Variants of a minibinder against a HicB family antitoxin

The target is a bacterial HicB family antitoxin of a type II toxin-antitoxin system, or possibly one domain of it.

Target sequence: MDFYTTVLRKSGDYWVALCLENGLVGQGDTKDEAIRKLKEAIESFEEELEKDSDVYSAPISIKELHEFLTVEGKEPISEEYELRAVHA

Starting binder sequence: SIEEALLAFLRHIFKVVGGLSPEEAAESVRELRKNPEFRRLLAEVRAGGDAEEIAERLASLVEARAARPVAESVLRFGIRYIRLFIRKLQQ

The two are predicted to dock like this:
Amino acid sequence: MDFYTTVLRKSGDYWVALCLENGLVGQGDTKDEAIRKLKEAIESFEEELEKDSDVYSAPISIKELHEFLTVEGKEPISEEYELRAVHA
Amino acid sequence: SIEEALLAFLRHIFKVVGGLSPEEAAESVRELRKNPEFRRLLAEVRAGGDAEEIAERLASLVEARAARPVAESVLRFGIRYIRLFIRKLQQ
Repeated sequence: MDFYTTVLRKSGDYWVALCLENGLVGQGDTKDEAIRKLKEAIESFEEELEKDSDVYSAPISIKELHEFLTVEGKEPISEEYELRAVHA
Repeated sequence: SIEEALLAFLRHIFKVVGGLSPEEAAESVRELRKNPEFRRLLAEVRAGGDAEEIAERLASLVEARAARPVAESVLRFGIRYIRLFIRKLQQ
């Protein structure tokens, strides 16, 4: 897949990018850093994904997406979310 | 072996969840190989133990080595990846 469906949210002092197609995440101080970290994660696992898609390529479920959007530690739920198509 | 497969996989988790450099992740894997909790968890994997519980405990070991605080959402998705891999190893 040339583009990944990516959802960004703020989590405490960090931004987190989630790839819906494989469940990989990236964490950064900014949205762009979170995306960069997500791309690095995808690259790190790419050879394994080619050999064994069951481990890394399972799309996240709607329930898992809902959990991603609403999970907080002790901080309020973020109201700021962003959807991007990320080429990787 | 199950041990080598799990350690190779966790090297990636150290990078993705832990935010470690490739060199730091390799060092962390070398230390993890000797860690008593890891040895117990590896035995539980071999014995068909509960993948979710094992994944949570392995994720805690990764978080303990993280370069910075790990966002809750990142930790939860790290646990998801570890659980999926453990289930594969147990097949």

All structures and binding effects described here are predicted by computation, and none is measured in the laboratory.

With H12F, in the binder's first helix, predicted affinity stays about where it was. Histidine hydrogen-bonds to target S44 and rests against F45. Phenylalanine gives up the bond but also reaches target L24 and L49, so added nonpolar contact may offset the loss. The starting design remains the template, the best design so far and the basis of the next mutant.

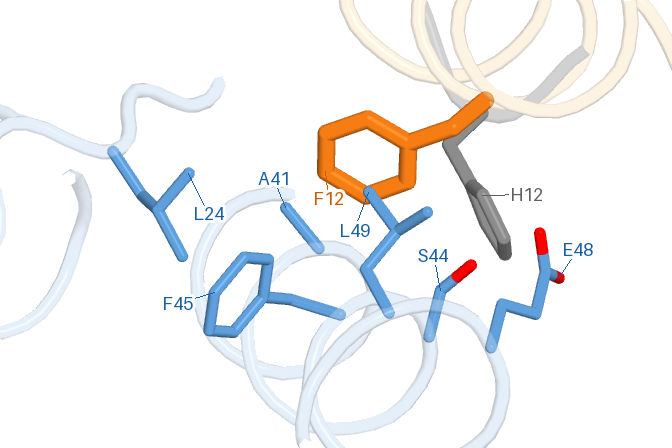
H12F near target L24, S44, F45 and L49, with the old side chain gray, the new one orange and target residues blue. These views use one predicted model apiece and draw its polar contacts as dashes; the discussion ignores those that don't recur across predictions.

The mutant with H12Q and R68S is predicted to underperform the template. Glutamine keeps the bond to target S44 and adds one to E48. In the binder's loop, serine loses all of arginine's contacts with target Y14, Q27 and E33. That loss is a plausible cause, although the edits are not tested separately.

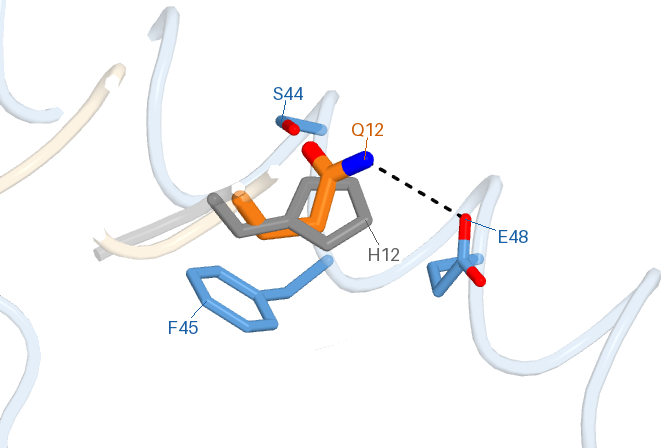
H12Q beside target S44, F45 and E48.

Next come R80V and L84R, in the fifth helix: modelled binding worsens. Binder R80 hydrogen-bonds to the backbone of target A58 and P59, lies against I60 and pairs with E64, whereas valine scarcely reaches the target. The new R84 supplies a salt bridge to target E64, which apparently cannot replace that network.

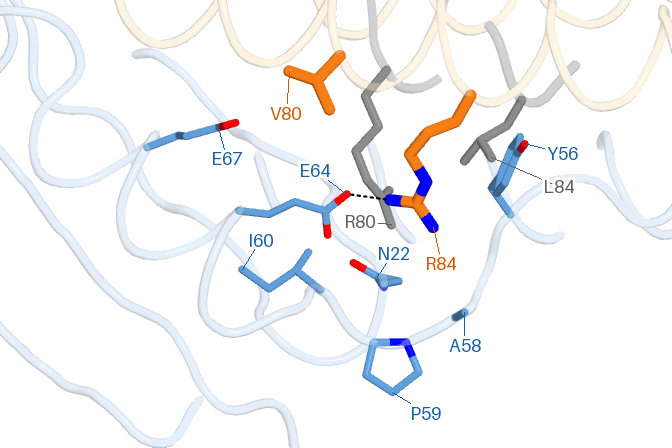
R80V and L84R with target A58, P59, I60 and E64.

With S73E and K88R, both in the fifth helix, computed affinity falls. Glutamate keeps serine's contact with target F68 and gains polar bonds to R9 and S11. Arginine trades lysine's salt bridge to target D52 for a bond to the D54 backbone. Neither edit can be blamed alone.

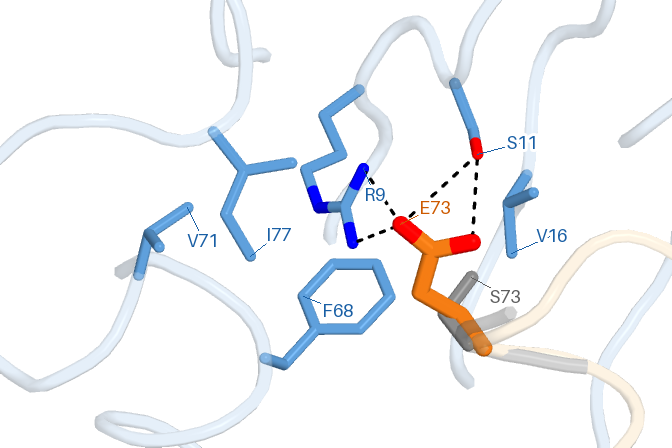
S73E near target R9, S11 and F68.

The mutant with E72P and Y81Q is expected to outbind the template. Proline, near the start of the fifth helix where its rigid ring is usually tolerated, shifts contact from target V71 to target E72. Glutamine loses tyrosine's bonds to the backbone of target N22 and Y56 and only grazes the surface. These contacts do not explain the gain, and both edits pass into the template together.

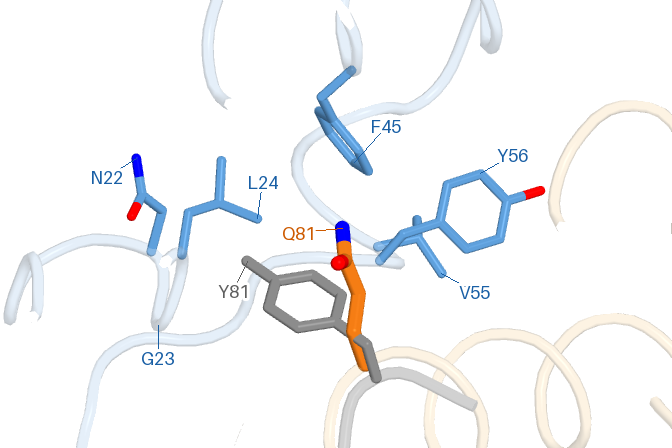
Y81Q with target N22, G23, L24 and Y56.

The next edit is A71D, in the loop before the fifth helix: predicted binding worsens sharply. Aspartate retains alanine's backbone bond to target Q27, adds polar bonds to R9 and S11, and touches target V16. The added contacts do not account for the result, but stripping water from a charged group at this site may be costly.

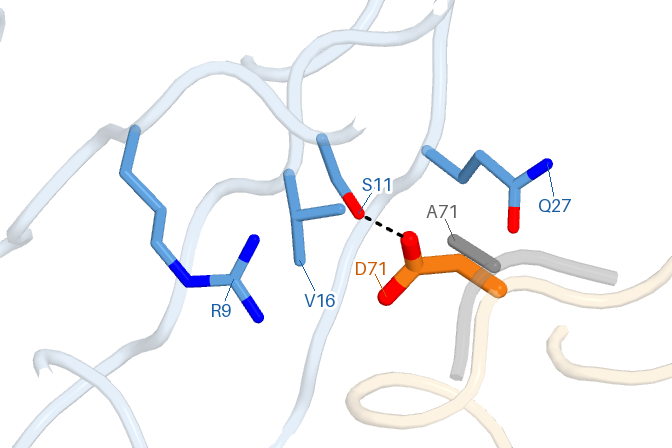
A71D among target R9, S11, V16 and Q27.

With V74M, in the fifth helix, modelled affinity is little changed. Valine sits on the target's strand residues V16, V25 and Q27, and methionine exchanges the first of these for G26. Either nonpolar side chain seems to cover this surface adequately, and the template keeps valine.

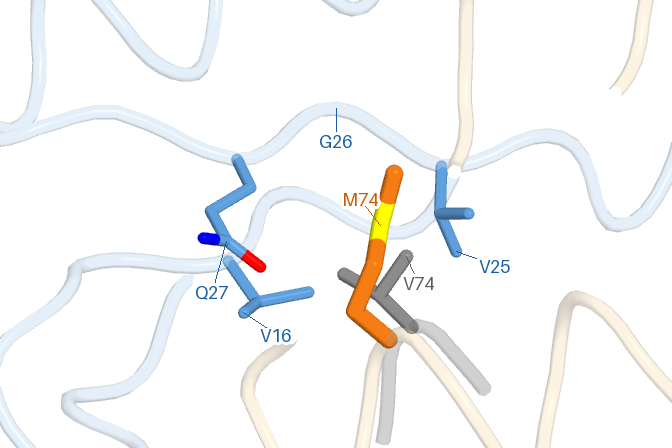
V74M against target V16, V25, G26 and Q27.

The mutant with K88F roughly matches the template in predicted binding. Here lysine leans on target V55 and Y56 without a salt bridge, and phenylalanine leans on D52 and V55. One packing arrangement appears to substitute for the other, and lysine stays.

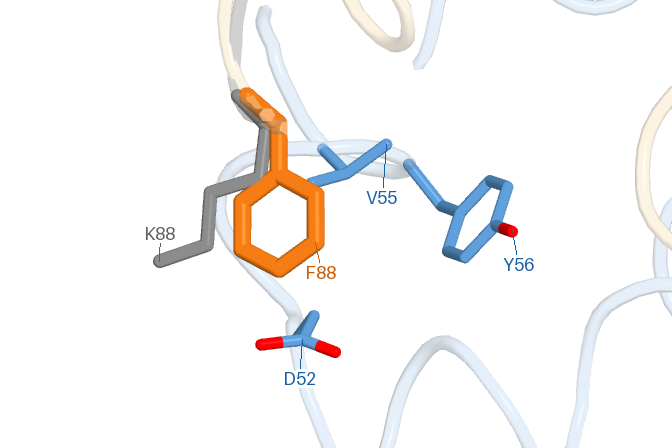
K88F beside target D52, V55 and Y56.

For S73F, computed binding worsens. Serine touches only target F68, while the ring also reaches R9, E67, V71 and E72 of the target. Broader contact need not be better contact: a bulky nonpolar group may fit poorly among these charged neighbours.

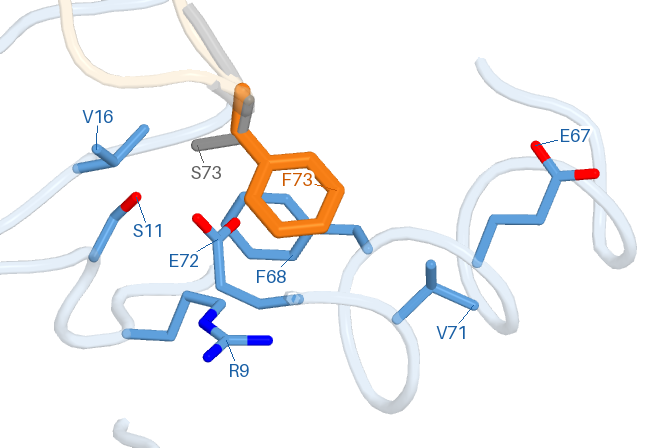
S73F with target R9, E67, F68, V71 and E72.

With R76E, in the fifth helix, predicted affinity drops. Arginine lies against target V71 and hydrogen-bonds to its backbone. Glutamate loses both interactions and brings a negative charge close to target E72, so repulsion probably contributes.

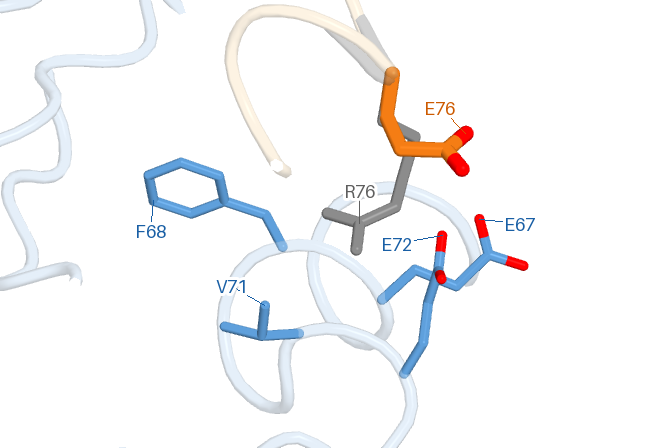
R76E near target E67, V71 and E72.

The mutant with R68I is expected to bind about as well as the template. Isoleucine only brushes target Y14 and Q27, giving up arginine's bond to the Q27 backbone. That bond therefore seems dispensable, although arginine is retained.

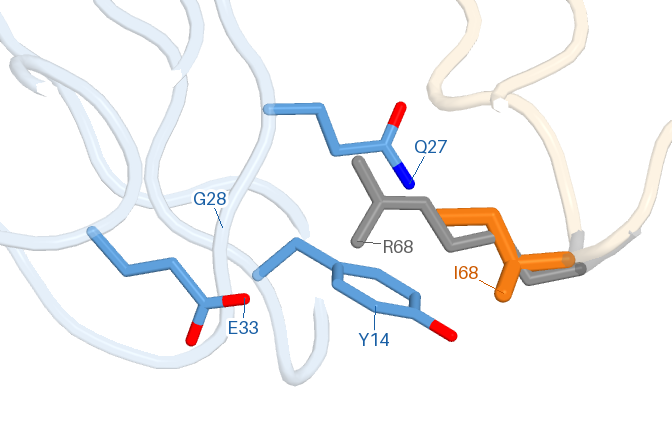
R68I beside target Y14, Q27 and E33.

In the first helix, the next edit is V16M: predicted binding improves. Valine reaches only target A41, whereas methionine also extends to L24 and V25. The longer, flexible side chain probably fills nonpolar space between the target's helix and strand. This mutant becomes the template.

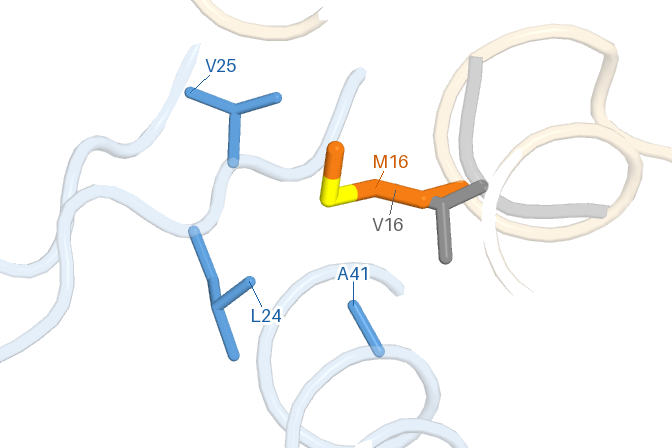
V16M with target L24, V25 and A41.

With R68K and P72R, computed affinity stays roughly level. Lysine replaces arginine's contacts at target Y14, Q27 and E33 with a salt bridge to D29. Binder R72 loses proline's contact with target E75 and makes only glancing ones. Both positions appear tolerant, and neither edit is kept.

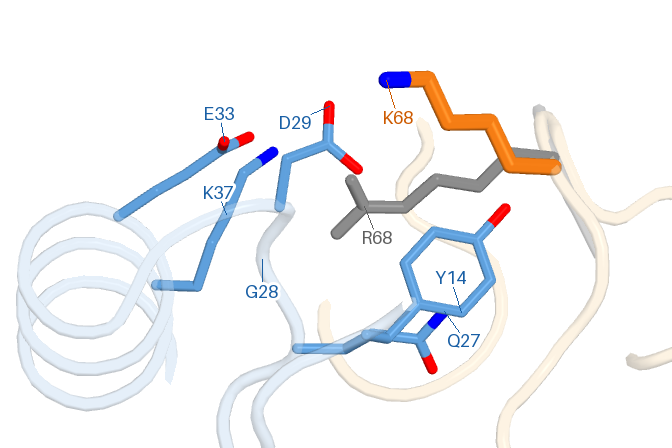
R68K near target Y14, Q27, D29 and E33.

The mutant with R76H is predicted to be on a par with the template. Arginine, now paired with target E72, gives way to a histidine that hydrogen-bonds to target E67. Given the glutamate result, this acidic stretch seems to accept a hydrogen-bond donor more readily than another acid. Arginine stays.

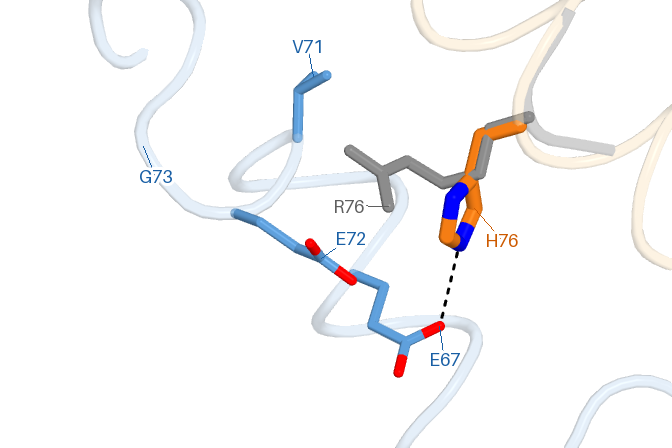
R76H beside target E67, V71 and E72.

V70R and R80K come together: modelled binding holds. In the loop, arginine settles against target Q27, which valine hardly reaches. Lysine loses the backbone bonds to target A58 and P59 but, unlike the earlier valine at position 80, keeps the salt bridge to E64. This suggests that the charge matters most, though V70R could be compensating. The template is unchanged.

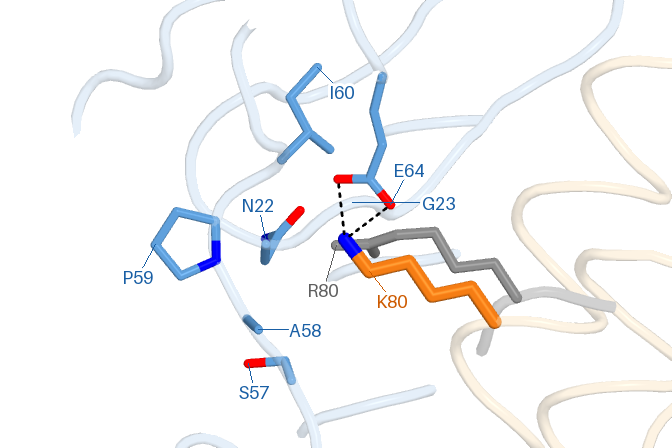
R80K with target A58, P59, I60 and E64.

With M16K, predicted affinity falls steeply. Lysine touches target A41 but abandons L24 and V25, and binder H12 and K15 both lose their bonds to target S44. Since lysine is about as long as methionine, the likely problem is its charge in a nonpolar site.

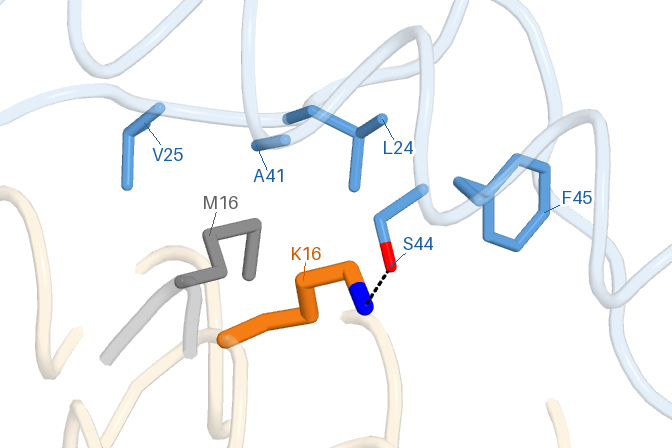
M16K among target L24, V25, A41 and S44.

The mutant with A5R, early in the first helix, is computed to outbind the template. Alanine makes almost no contact with target D52, while arginine forms salt bridges to both D52 and D54. Its reach and positive charge appear to suit this acidic loop, and the edit joins the template.

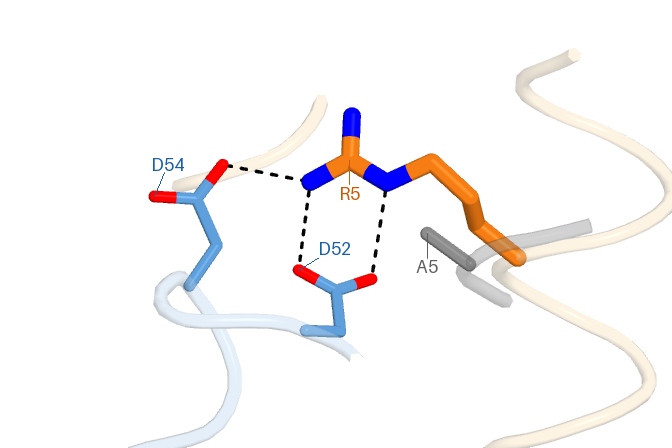
A5R beside target D52 and D54.

Further along that helix is K15I: expected binding holds. Isoleucine replaces lysine's hydrogen bond to target S44 with simple packing, while binder R11 gains salt bridges to target E47 and E48. Gains and losses may cancel, and lysine stays.

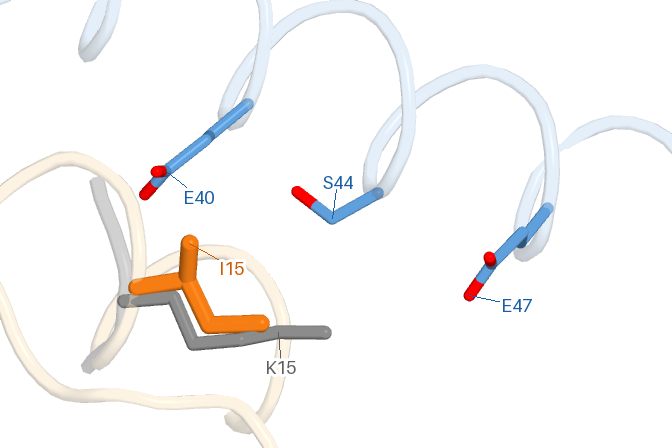
K15I near target E40, S44 and E47.

With A8Y, also in the first helix, predicted affinity is about the same. Tyrosine lies against target E48 and K51, where alanine only skims E48. Covering these flexible, charged side chains seems to offer little, and the edit is not kept.

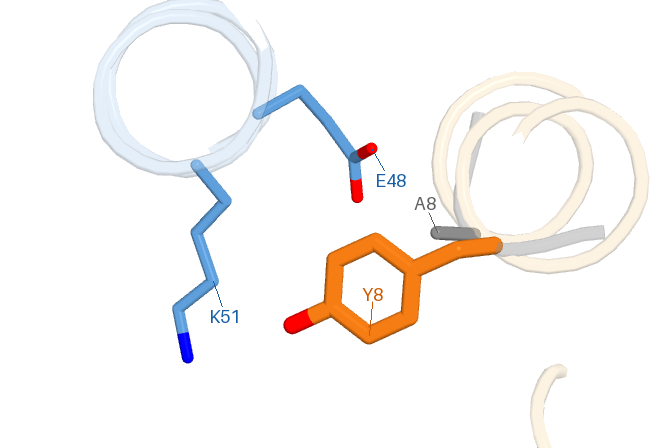
A8Y with target E48 and K51.

The best design overall carries A5R, V16M, E72P and Y81Q. It is predicted to bind far better than the start, and its interface is modelled with confidence.

Final binder sequence: SIEERLLAFLRHIFKMVGGLSPEEAAESVRELRKNPEFRRLLAEVRAGGDAEEIAERLASLVEARAARPVAPSVLRFGIRQIRLFIRKLQQ

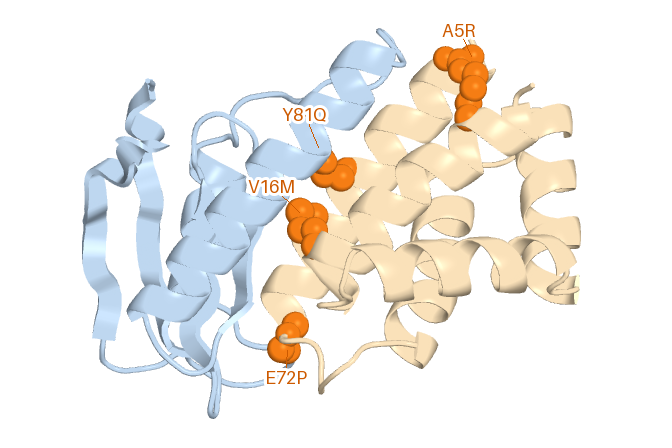
The final complex, with the target pale blue, the binder pale orange and side chains that differ from the start as orange spheres.

The predictions favor a binder that engages this target through two helices and a loop. In the first helix, they favor a long nonpolar side chain at position 16, against target L24, V25 and A41, and arginine at position 5, facing target D52 and D54. In the loop, the backbone of binder P69 and A71 bonds to target Q27. In the fifth helix, nonpolar V74 and the unvaried F77 cover the target's strands, serine suits position 73, and a positive side chain at 80 appears to suit target E64. Binder P72 and Q81 are supported only as a pair.

The predictions weigh most heavily against lysine at binder position 16 and aspartate at 71, and also against phenylalanine at 73 and glutamate at 76. Positions 8, 12, 15, 68, 74 and 88 each accept a substitution without clear benefit. Extra contacts alone are a poor guide to predicted affinity, which seems to depend more on matching each side chain's size and charge to the surface it faces.